# Designing an antibody against inorganic diphosphatase

The target is inorganic diphosphatase: MENNTSQIDKYATQFIGKEVEIKIDRPLHSKHPKHGFVYEVNYGFVPDTKAPDGEEIDAYLLGVDMPVDTYKGKCIAVIHRLNDTDDKLIIVPTSSEDINDEEIKKATYFQEQFFISEIIRKTVE

The starting antibody Fv, numbered sequentially along each chain: VH: QVQLVQSGAEVKKPGSSVKVSCKASGYNFYSLGIHWVRQAPGQGLEWMGEIELAYGSIDYNQRFKGRVTITADESTSTAYMELSSLRSEDTAVYYCARDVKEDIPAMAIWGQGTLVTVSS VL: DIVMTQTPLSLSVTPGQPASISCRSSQSLVFEFGLSLLHWYLQKPGQSPQLLIYEASNRASGVPDRFSGSGSGTDFTLKISRVEAEDVGVYYCMQSLESPLTFGQGTKLEIK

Here is the predicted structure of the unmutated complex.
């Protein structure tokens, strides 16, 4: 029922199920340059894409326990923020495709705690 | 398309107040702050402050201590800057601006500017 | 407050020639993992400022590759490899390491 009140933008959900290469600009253990919280996963973006705000699509990389510069993994979900136009891809190694929603929520809480968001698992038609 | 559209030019007398609006469109500004920057004629840029709803924060340049008030109305996606006790040296163009992204604190999207003229 | 000092304060450049603008901060702008919280803006005549470079070396969306930024710590440089007529205006550096955010005094670029 809550999904009926949000507008899920297809620009991000089209990546669910696809292999995606991302560039990391906020490595695991780095601090947010404005608010000071620690990135508990690698965080970055998908090069050469455009979100509705004109910037590249953001992505969380779960299941990698060391800082990296780039990664090629599978998009298994999208974080859709109900009070924002910004969606985030969830990228995992092939060995971690079975990460469930509870695990995604816990892994991304360090940043998502400031927003109202939902996890989307299916491509929106 | 992301835009910041400001209210129109104002002419004010010394001692009065001005309130400039900045309406965001193309995104919900809950997660991204709105900065206010002013520029006196022929001079450089001066940061006045920022409001950021997601973090419940308002940050002011101490140089405007007690004279500037920054507010926002989430329902209309509009930020406001009010400057009180105006003086002739407050004559400037006032800009609102939004960061690139939530984690890149660099002002990428700017409003068109609002000229505030303070004269007797 | 972190003081930002630009040199030169004005430049006159023949079209097609390079230009270089320096920005020095009163304290290090290095954040974690070597991230420099230093940004460059261009204000063209009669226009709002526009972001050119963020975090010392990253070009903003839509900015031509003739613009590049470099530097770390307290010393930063903006370079234009081939100046074009549309590059005229005033260039500002800005730091976002500490509140209040502060700008350099500006560098005016003109075409000879």
């Amino acid at each position: 029922m809550e999904n009926n009140t949000s507008q899920i933008d297809k620009y991000a959900t089209q990546f669910i199920g696809k292999e995606v290469e991302i560039k990391i600009d906020r490595p695991l253990h780095s601090k947010h340059p404005k608010h000071g919280f620690v990135y508990e996963v690698n965080y970055g973006f998908v090069p050469d894409t455009k979100a509705p705000d004109g910037e590249e699509i953001d992505a969380y990389l779960l299941g990698v326990d060391m800082p990296v510069d780039t990664y090629k993994g599978k998009c298994i979900a999208v974080i859709h923020r109900l009070n924002d136009t910004d969606d985030k891809l969830i990228i995992v190694p092939t060995s971690s495709e079975d990460i469930n929603d509870e695990e995604i929520k816990k892994a991304t809480y360090f940043q998502e705690q400031f927003f109202i968001s939902e996890i989307i698992r299916k491509t929106v038609e | 398309q992301v835009q910041l559209v400001q209210s129109g030019a104002e002419v004010k007398k010394p001692g009065s107040s001005v309130k400039v609006s900045c309406k965001a469109s193309g995104y919900n500004f809950y997660s991204l702050g709105i900065h206010w920057v002013r520029q006196a004629p022929g001079q450089g840029l001066e940061w006045m402050g920022e409001i950021e709803l997601a973090y419940g924060s308002i940050d002011y340049n101490q140089r405007f201590k007690g004279r500037v008030t920054i507010t926002a109305d989430e329902s209309t996606s509009t930020a406001y800057m009010e400057l009180s006790s105006l003086r002739s040296e407050d004559t400037a163009v006032y800009y609102c601006a939004r960061d690139v992204k939530e984690d890149i604190p660099a002002m990428a999207i700017w409003g068109q500017g609002t000229l505030v003229t303070v004269s007797s | 407050d972190i003081v930002m000092t630009q040199t030169p304060l004005s430049l006159s450049v023949t079209p097609g020639q390079p230009a270089s603008i320096s920005c020095r901060s009163s304290q290090s702008l290095v954040f974690e993992f070597g991230l420099s919280l230093l940004h460059w803006y261009l204000q063209k005549p009669g226009q709002s400022p526009q972001l050119l470079i963020y975090e010392a070396s990253n070009r903003a969306s839509g900015v031509p590759d003739r613009f590049s930024g470099s530097g770390s710590g307290t010393d930063f440089t903006l370079k234009i490899s081939r100046v074009e007529a549309e590059d005229v205006g005033v260039y500002y550096c800005m730091q976002s390491l500490e509140s209040p955010l502060t700008f350099g005094q500006g560098t005016k670029l003109e075409i000879k």

All structures and effects on binding here are computed rather than measured.

## CDR-H1 and its neighbouring loops

What happens if we change heavy-chain serine 31 to methionine and light-chain glutamate 55 to tyrosine? The design underperforms the start in silico. Ser31 in CDR-H1 originally hydrogen-bonds to target Asp84, and Glu55 in CDR-L2 forms a salt bridge with target Arg26. Losing either could matter, but no reliable model of the new complex emerges.

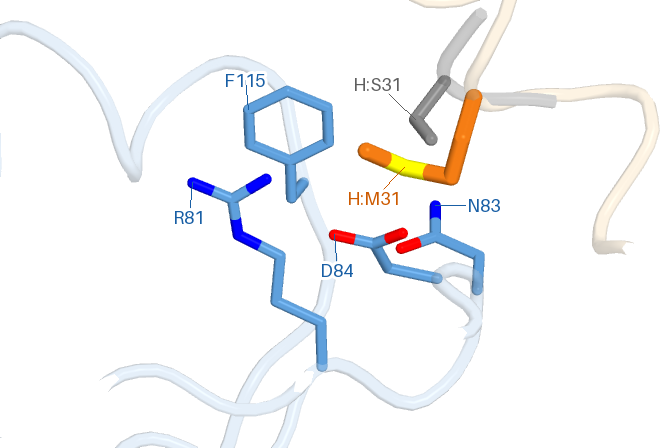
Heavy-chain serine 31 (gray) to methionine (orange), with target Arg81, Asn83, Asp84 and Phe115 (blue). These views use one predicted model apiece and draw its polar contacts as dashes; only those that persist from model to model count as bonds in the text.

How about heavy-chain serine 31 to lysine and proline 105 to tyrosine? The pair is predicted to be tolerated without benefit, so the start remains the current lead. Lys31 trades its hydrogen bond for salt bridges to target Asp53 and Asp86, while Tyr105 in CDR-H3 extends packing from target Pro33 to His32 and Lys34. Heavy-chain Asp59 replaces Asp99 as a partner of that lysine; gains and losses may cancel.

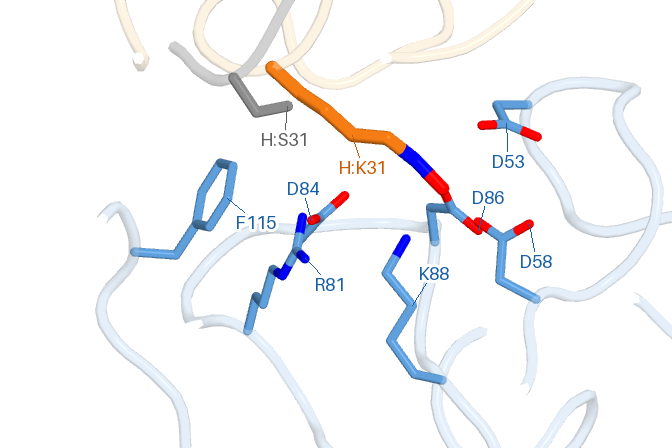
Heavy-chain serine 31 to lysine, with target Asp53, Asp84, Asp86 and Lys88.

What does light-chain glutamate 32 to methionine do alone? It brings a predicted loss. Glu32 in CDR-L1 rests against target Lys31 and hydrogen-bonds to its backbone. Methionine may be too hydrophobic here, though the new complex is too uncertain to tell.

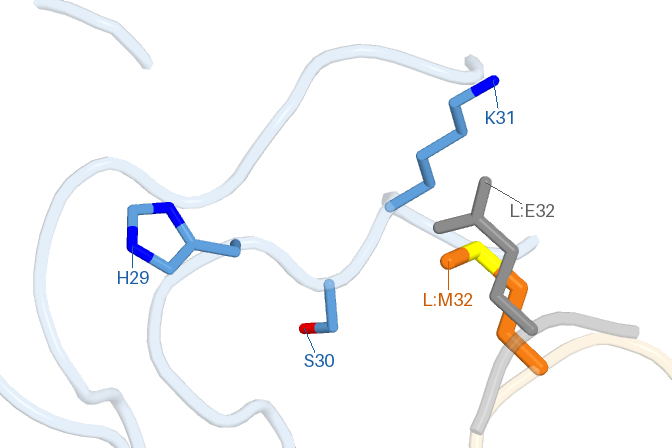
Light-chain glutamate 32 to methionine, with target His29, Ser30 and Lys31.

Suppose we combine heavy-chain serine 31 to alanine and glutamate 102 to aspartate with light-chain glutamate 32 to arginine and phenylalanine 33 to tyrosine? This is predicted to be severely damaging. All the replaced residues contact the target, with Glu102 in CDR-H3 bridging to target Arg81 and Lys88. The shorter aspartate might not reach, but no dependable structure shows this, and any of the changes could contribute.

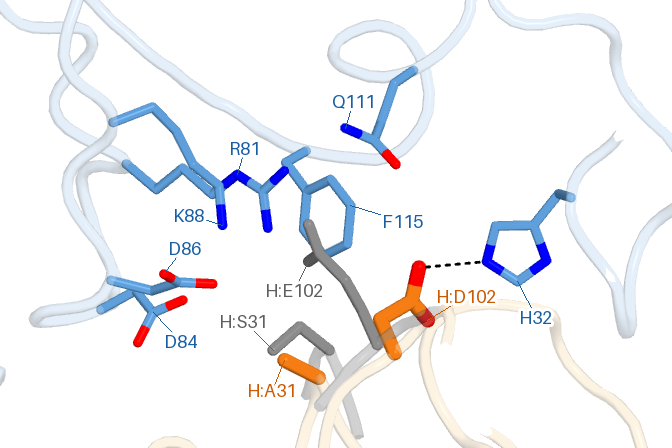
Heavy-chain glutamate 102 to aspartate and serine 31 to alanine, with target Arg81, Asp84 and Lys88.

What follows from heavy-chain leucine 32 to lysine and aspartate 103 to serine? This design outperforms the start in silico and becomes the current lead. Where Leu32 makes no lasting contact, Lys32 forms salt bridges with target Asp53 and Asp86. Ser103 gives up a salt bridge to target Arg26 but keeps the backbone hydrogen bond and removes a negative charge beside target Asp25. Better charge matching at either site may explain the gain.

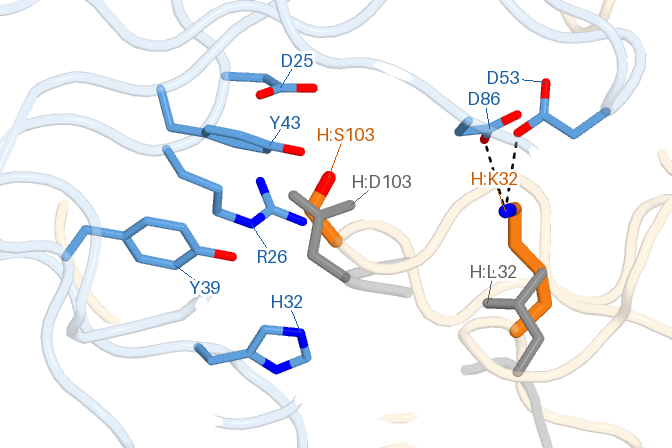
Heavy-chain aspartate 103 to serine and leucine 32 to lysine, with target Asp25, Arg26, Asp53 and Asp86.

## Around CDR-H2

How does heavy-chain tyrosine 55 to glycine fare? It is predicted to be damaging. The tyrosine lies against target His35, Phe37 and Phe114, whereas glycine has no side chain to offer. This aromatic patch probably favors being covered.

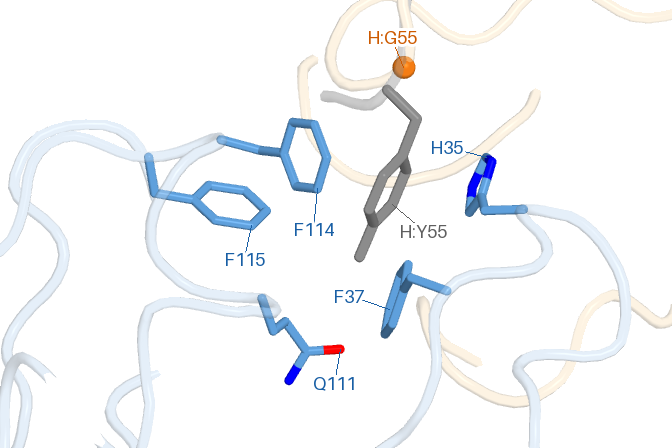
Heavy-chain tyrosine 55 to glycine, with target His35, Phe37 and Phe114.

What of heavy-chain asparagine 28 to arginine, glycine 33 to tyrosine and isoleucine 104 to glutamine, plus light-chain glutamate 32 to asparagine? The result is a predicted loss. Arg28 adds a hydrogen bond to the backbone of target Leu82, Gln104 adds one to target Asp25, and Asn32 retains its predecessor's. However, Tyr33 settles against target Lys34 and His35, possibly displacing heavy-chain Glu52, which loses its bonds to them.

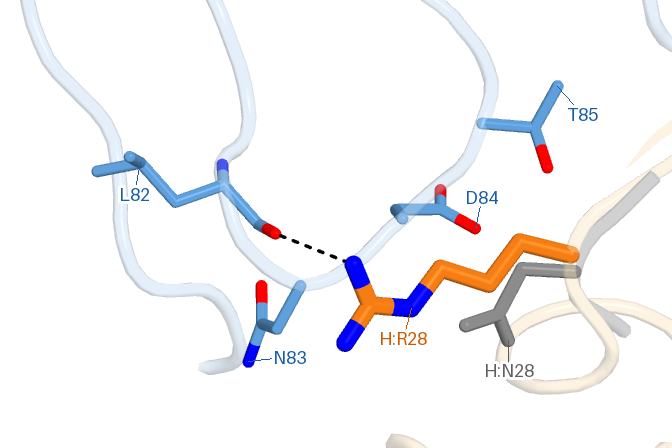
Heavy-chain asparagine 28 to arginine, with target Leu82, Asn83, Asp84 and Thr85.

And heavy-chain glutamate 52 to tyrosine with light-chain glutamate 55 to threonine? In silico, the design underperforms the current lead. Tyr52 still touches target Lys34 and His35 but cannot form a salt bridge, and Thr55 lets go of target Arg26. Either missing charge pair could be responsible.

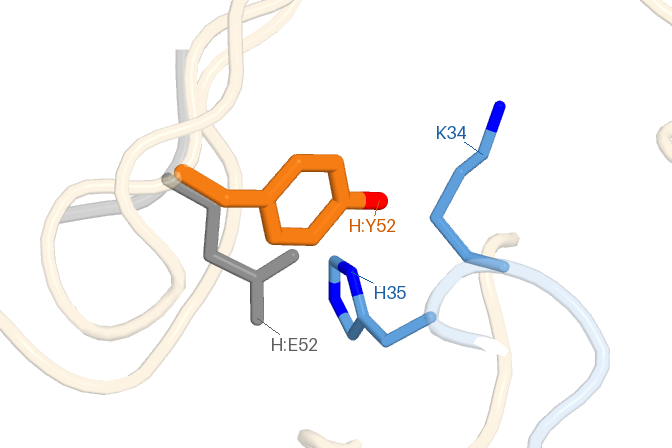
Heavy-chain glutamate 52 to tyrosine, with target Lys34 and His35.

## CDR-H3 and the flanking loops

What does heavy-chain valine 100 to leucine bring? A predicted gain, and the change is carried forward. Both side chains lean on target Glu55, but heavy-chain Tyr27, Lys101 and Ser103 now gain packing against target Thr85, Glu55 and Tyr43, respectively. The larger leucine may seat the loop better, despite some lost light-chain contacts.

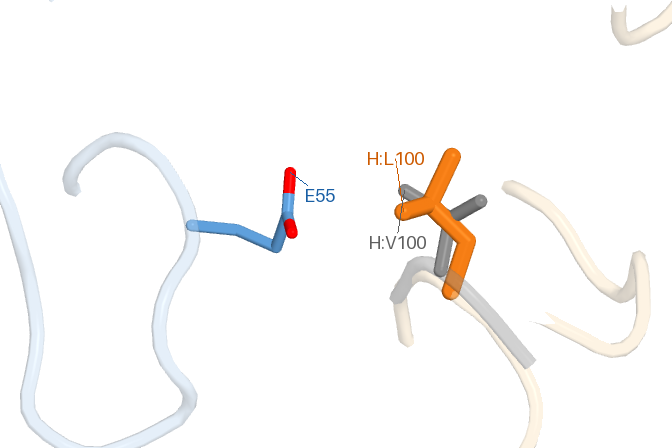
Heavy-chain valine 100 to leucine, with target Glu55.

Where do heavy-chain glycine 26 to methionine, asparagine 28 to threonine and lysine 32 to aspartate take us, alongside light-chain phenylalanine 33 to tyrosine? Together they are predicted to be damaging. Reversing the charge at position 32 removes the salt bridges to target Asp53 and Asp86, a plausible cause. Tyr33 also keeps target Ser30 but loses Pro27 and His29.

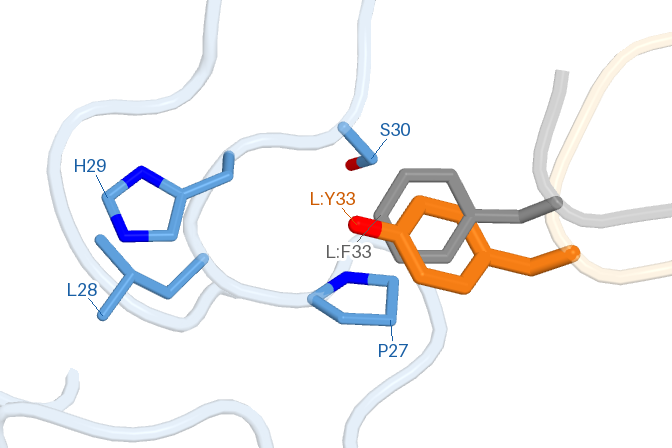
Light-chain phenylalanine 33 to tyrosine, with target Pro27, His29 and Ser30.

What if heavy-chain asparagine 28 to threonine accompanies light-chain glutamate 32 to serine, leucine 97 to arginine and leucine 101 to arginine? This set is predicted to be advantageous and joins the current lead. Thr28 shifts from target Asp84 to Thr85, and Ser32 exchanges a salt bridge with target Lys31 for a hydrogen bond to its backbone. In CDR-L3, Arg97 makes no lasting contact and Arg101 sits near the like-charged target Lys34, so the contacts do not clearly explain the gain.

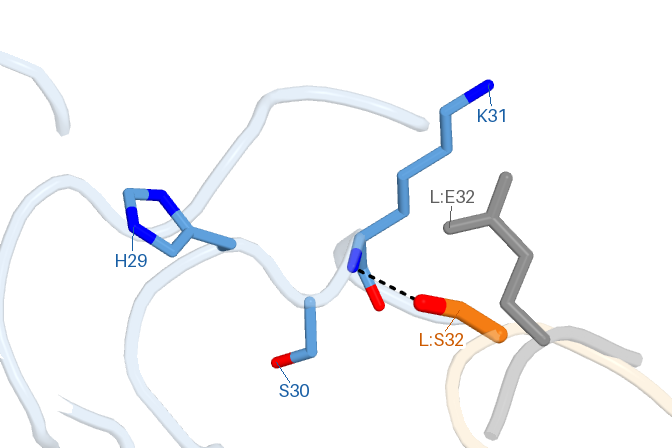
Light-chain glutamate 32 to serine, with target Ser30 and Lys31.

## Around target Pro33, His35 and Phe115

How do heavy-chain tyrosine 30 to alanine and tyrosine 55 to phenylalanine fare with light-chain phenylalanine 31 to leucine and leucine 35 to valine? The predicted loss is large. Phe55 preserves the tyrosine's packing, but Ala30 no longer reaches target Phe115, and Leu31 loses target His32. Those missing rings are the likelier causes.

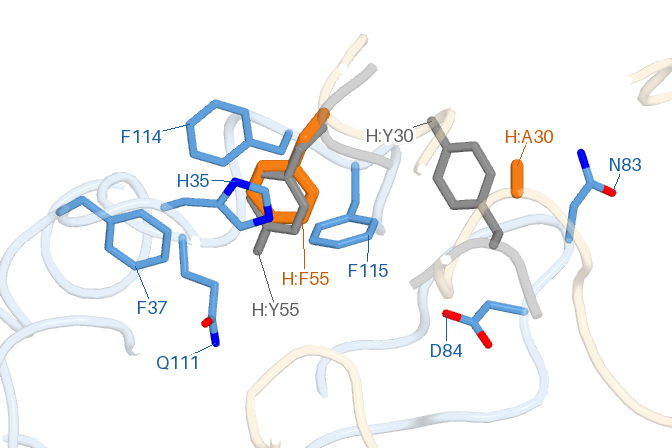
Heavy-chain tyrosine 55 to phenylalanine and tyrosine 30 to alanine, with target His35, Phe37, Phe114 and Phe115.

What comes of heavy-chain glutamate 52 to valine and alanine 108 to glycine, with light-chain serine 36 to isoleucine and serine 99 to valine? The design outperforms the current lead in silico and replaces it. Val52 surrenders polar bonds to target Lys34 and His35 and rests against the histidine instead. The other changed residues stay clear of the target, though light-chain Leu35 gains packing against target Arg26. The benefit may be indirect, and no single change can be credited.

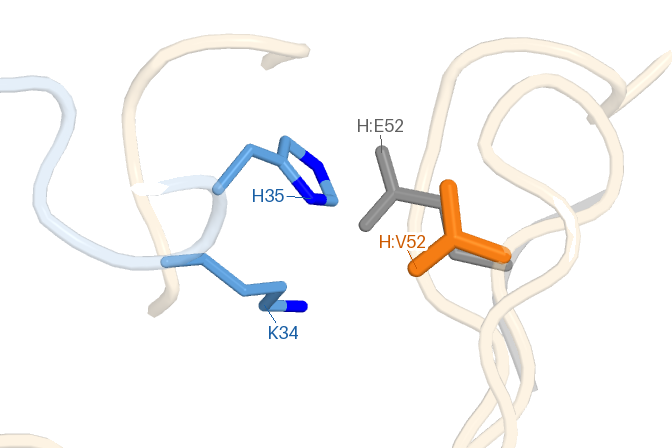
Heavy-chain glutamate 52 to valine, with target Lys34 and His35.

## Around target Arg26 and His32

Suppose we change heavy-chain threonine 28 to asparagine, lysine 32 to leucine, glutamate 102 to proline and serine 103 to aspartate? The design underperforms by a wide margin in silico. Asn28 gains hydrogen bonds and Asp103 recovers its salt bridge to target Arg26. But Leu32 cannot pair with target Asp53 and Asp86, nor Pro102 with target Arg81 and Lys88, and these losses probably dominate.

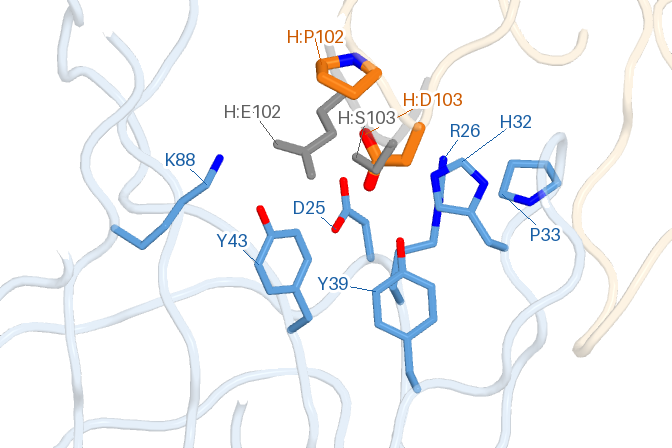
Heavy-chain serine 103 to aspartate and glutamate 102 to proline, with target Asp25, Arg26, His32 and Lys88.

What about heavy-chain aspartate 99 to tryptophan with light-chain glutamate 55 to arginine? A large predicted loss follows. Trp99 replaces a salt bridge to target Lys34 with packing. Arg55 hydrogen-bonds to the backbone of target Asp25 but puts positive charge beside target Arg26, probably turning attraction into repulsion.

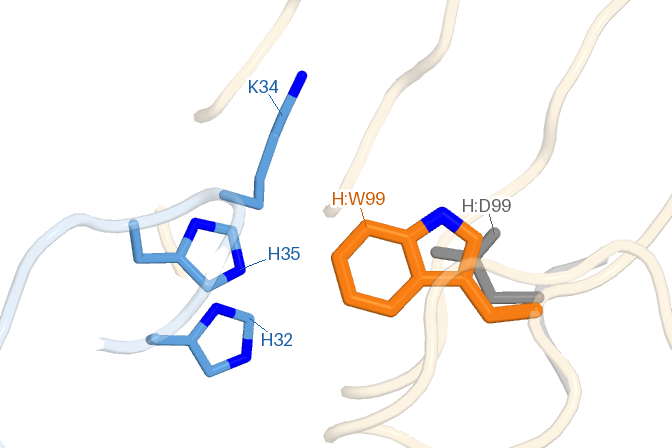
Heavy-chain aspartate 99 to tryptophan, with target His32, Lys34 and His35.

How does heavy-chain proline 105 to glutamate fare when light-chain phenylalanine 31, leucine 37 and glutamate 55 each change to tryptophan? The combination is predicted to be highly damaging. Pro105, Phe31 and Leu37 gather around target Pro33, and Glu55 pairs with target Arg26. Added bulk and altered charge might disrupt this fit, but the new complex cannot be modelled with confidence.

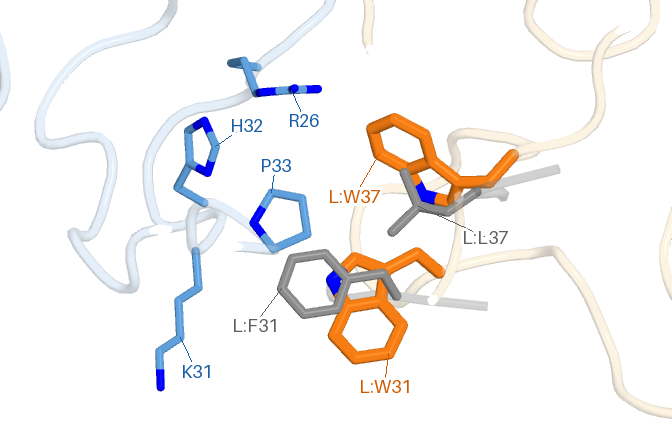
Light-chain phenylalanine 31 to tryptophan and leucine 37 to tryptophan, with target Arg26, Lys31, His32 and Pro33.

## The whole interface

The best design, which far outperforms the start in silico, is: VH: QVQLVQSGAEVKKPGSSVKVSCKASGYTFYSKGIHWVRQAPGQGLEWMGEIVLAYGSIDYNQRFKGRVTITADESTSTAYMELSSLRSEDTAVYYCARDLKESIPAMGIWGQGTLVTVSS VL: DIVMTQTPLSLSVTPGQPASISCRSSQSLVFSFGLILLHWYLQKPGQSPQLLIYEASNRASGVPDRFSGSGSGTDFTLKISRVEAEDVGVYYCMQSREVPRTFGQGTKLEIK

It carries heavy-chain Thr28, Lys32, Val52, Leu100, Ser103 and Gly108, and light-chain Ser32, Ile36, Arg97, Val99 and Arg101. Its interface is confidently predicted.

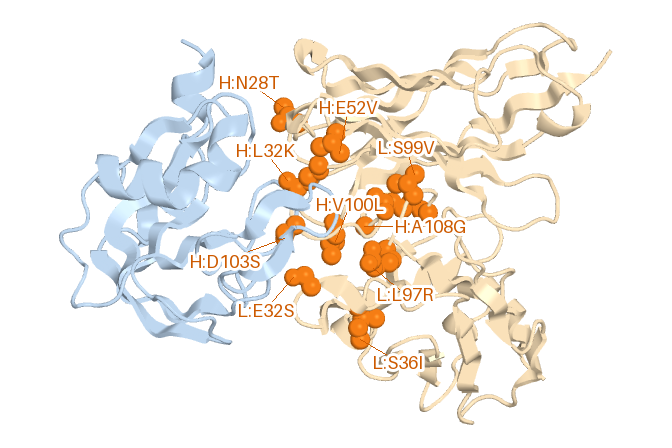
The final complex, with the target pale blue, the binder pale orange and side chains that differ from the start as orange spheres.

So what does this target want? The predictions favor matched charges: heavy-chain Lys32 for target Asp53 and Asp86, heavy-chain Glu102 for target Arg81 and Lys88, heavy-chain Asp99 for target Lys34, and light-chain Glu55 for target Arg26. They also favor aromatic rings at heavy-chain 30 and 55 and light-chain 31 and 33, leucine at heavy-chain 100, and small polar residues at heavy-chain 103 and light-chain 32.

They discourage removing or reversing those charges, stripping the rings, crowding target Pro33 and placing methionine at light-chain 32. Only that position and heavy-chain 55 and 100 are changed in isolation, so the other preferences are inferred from combinations.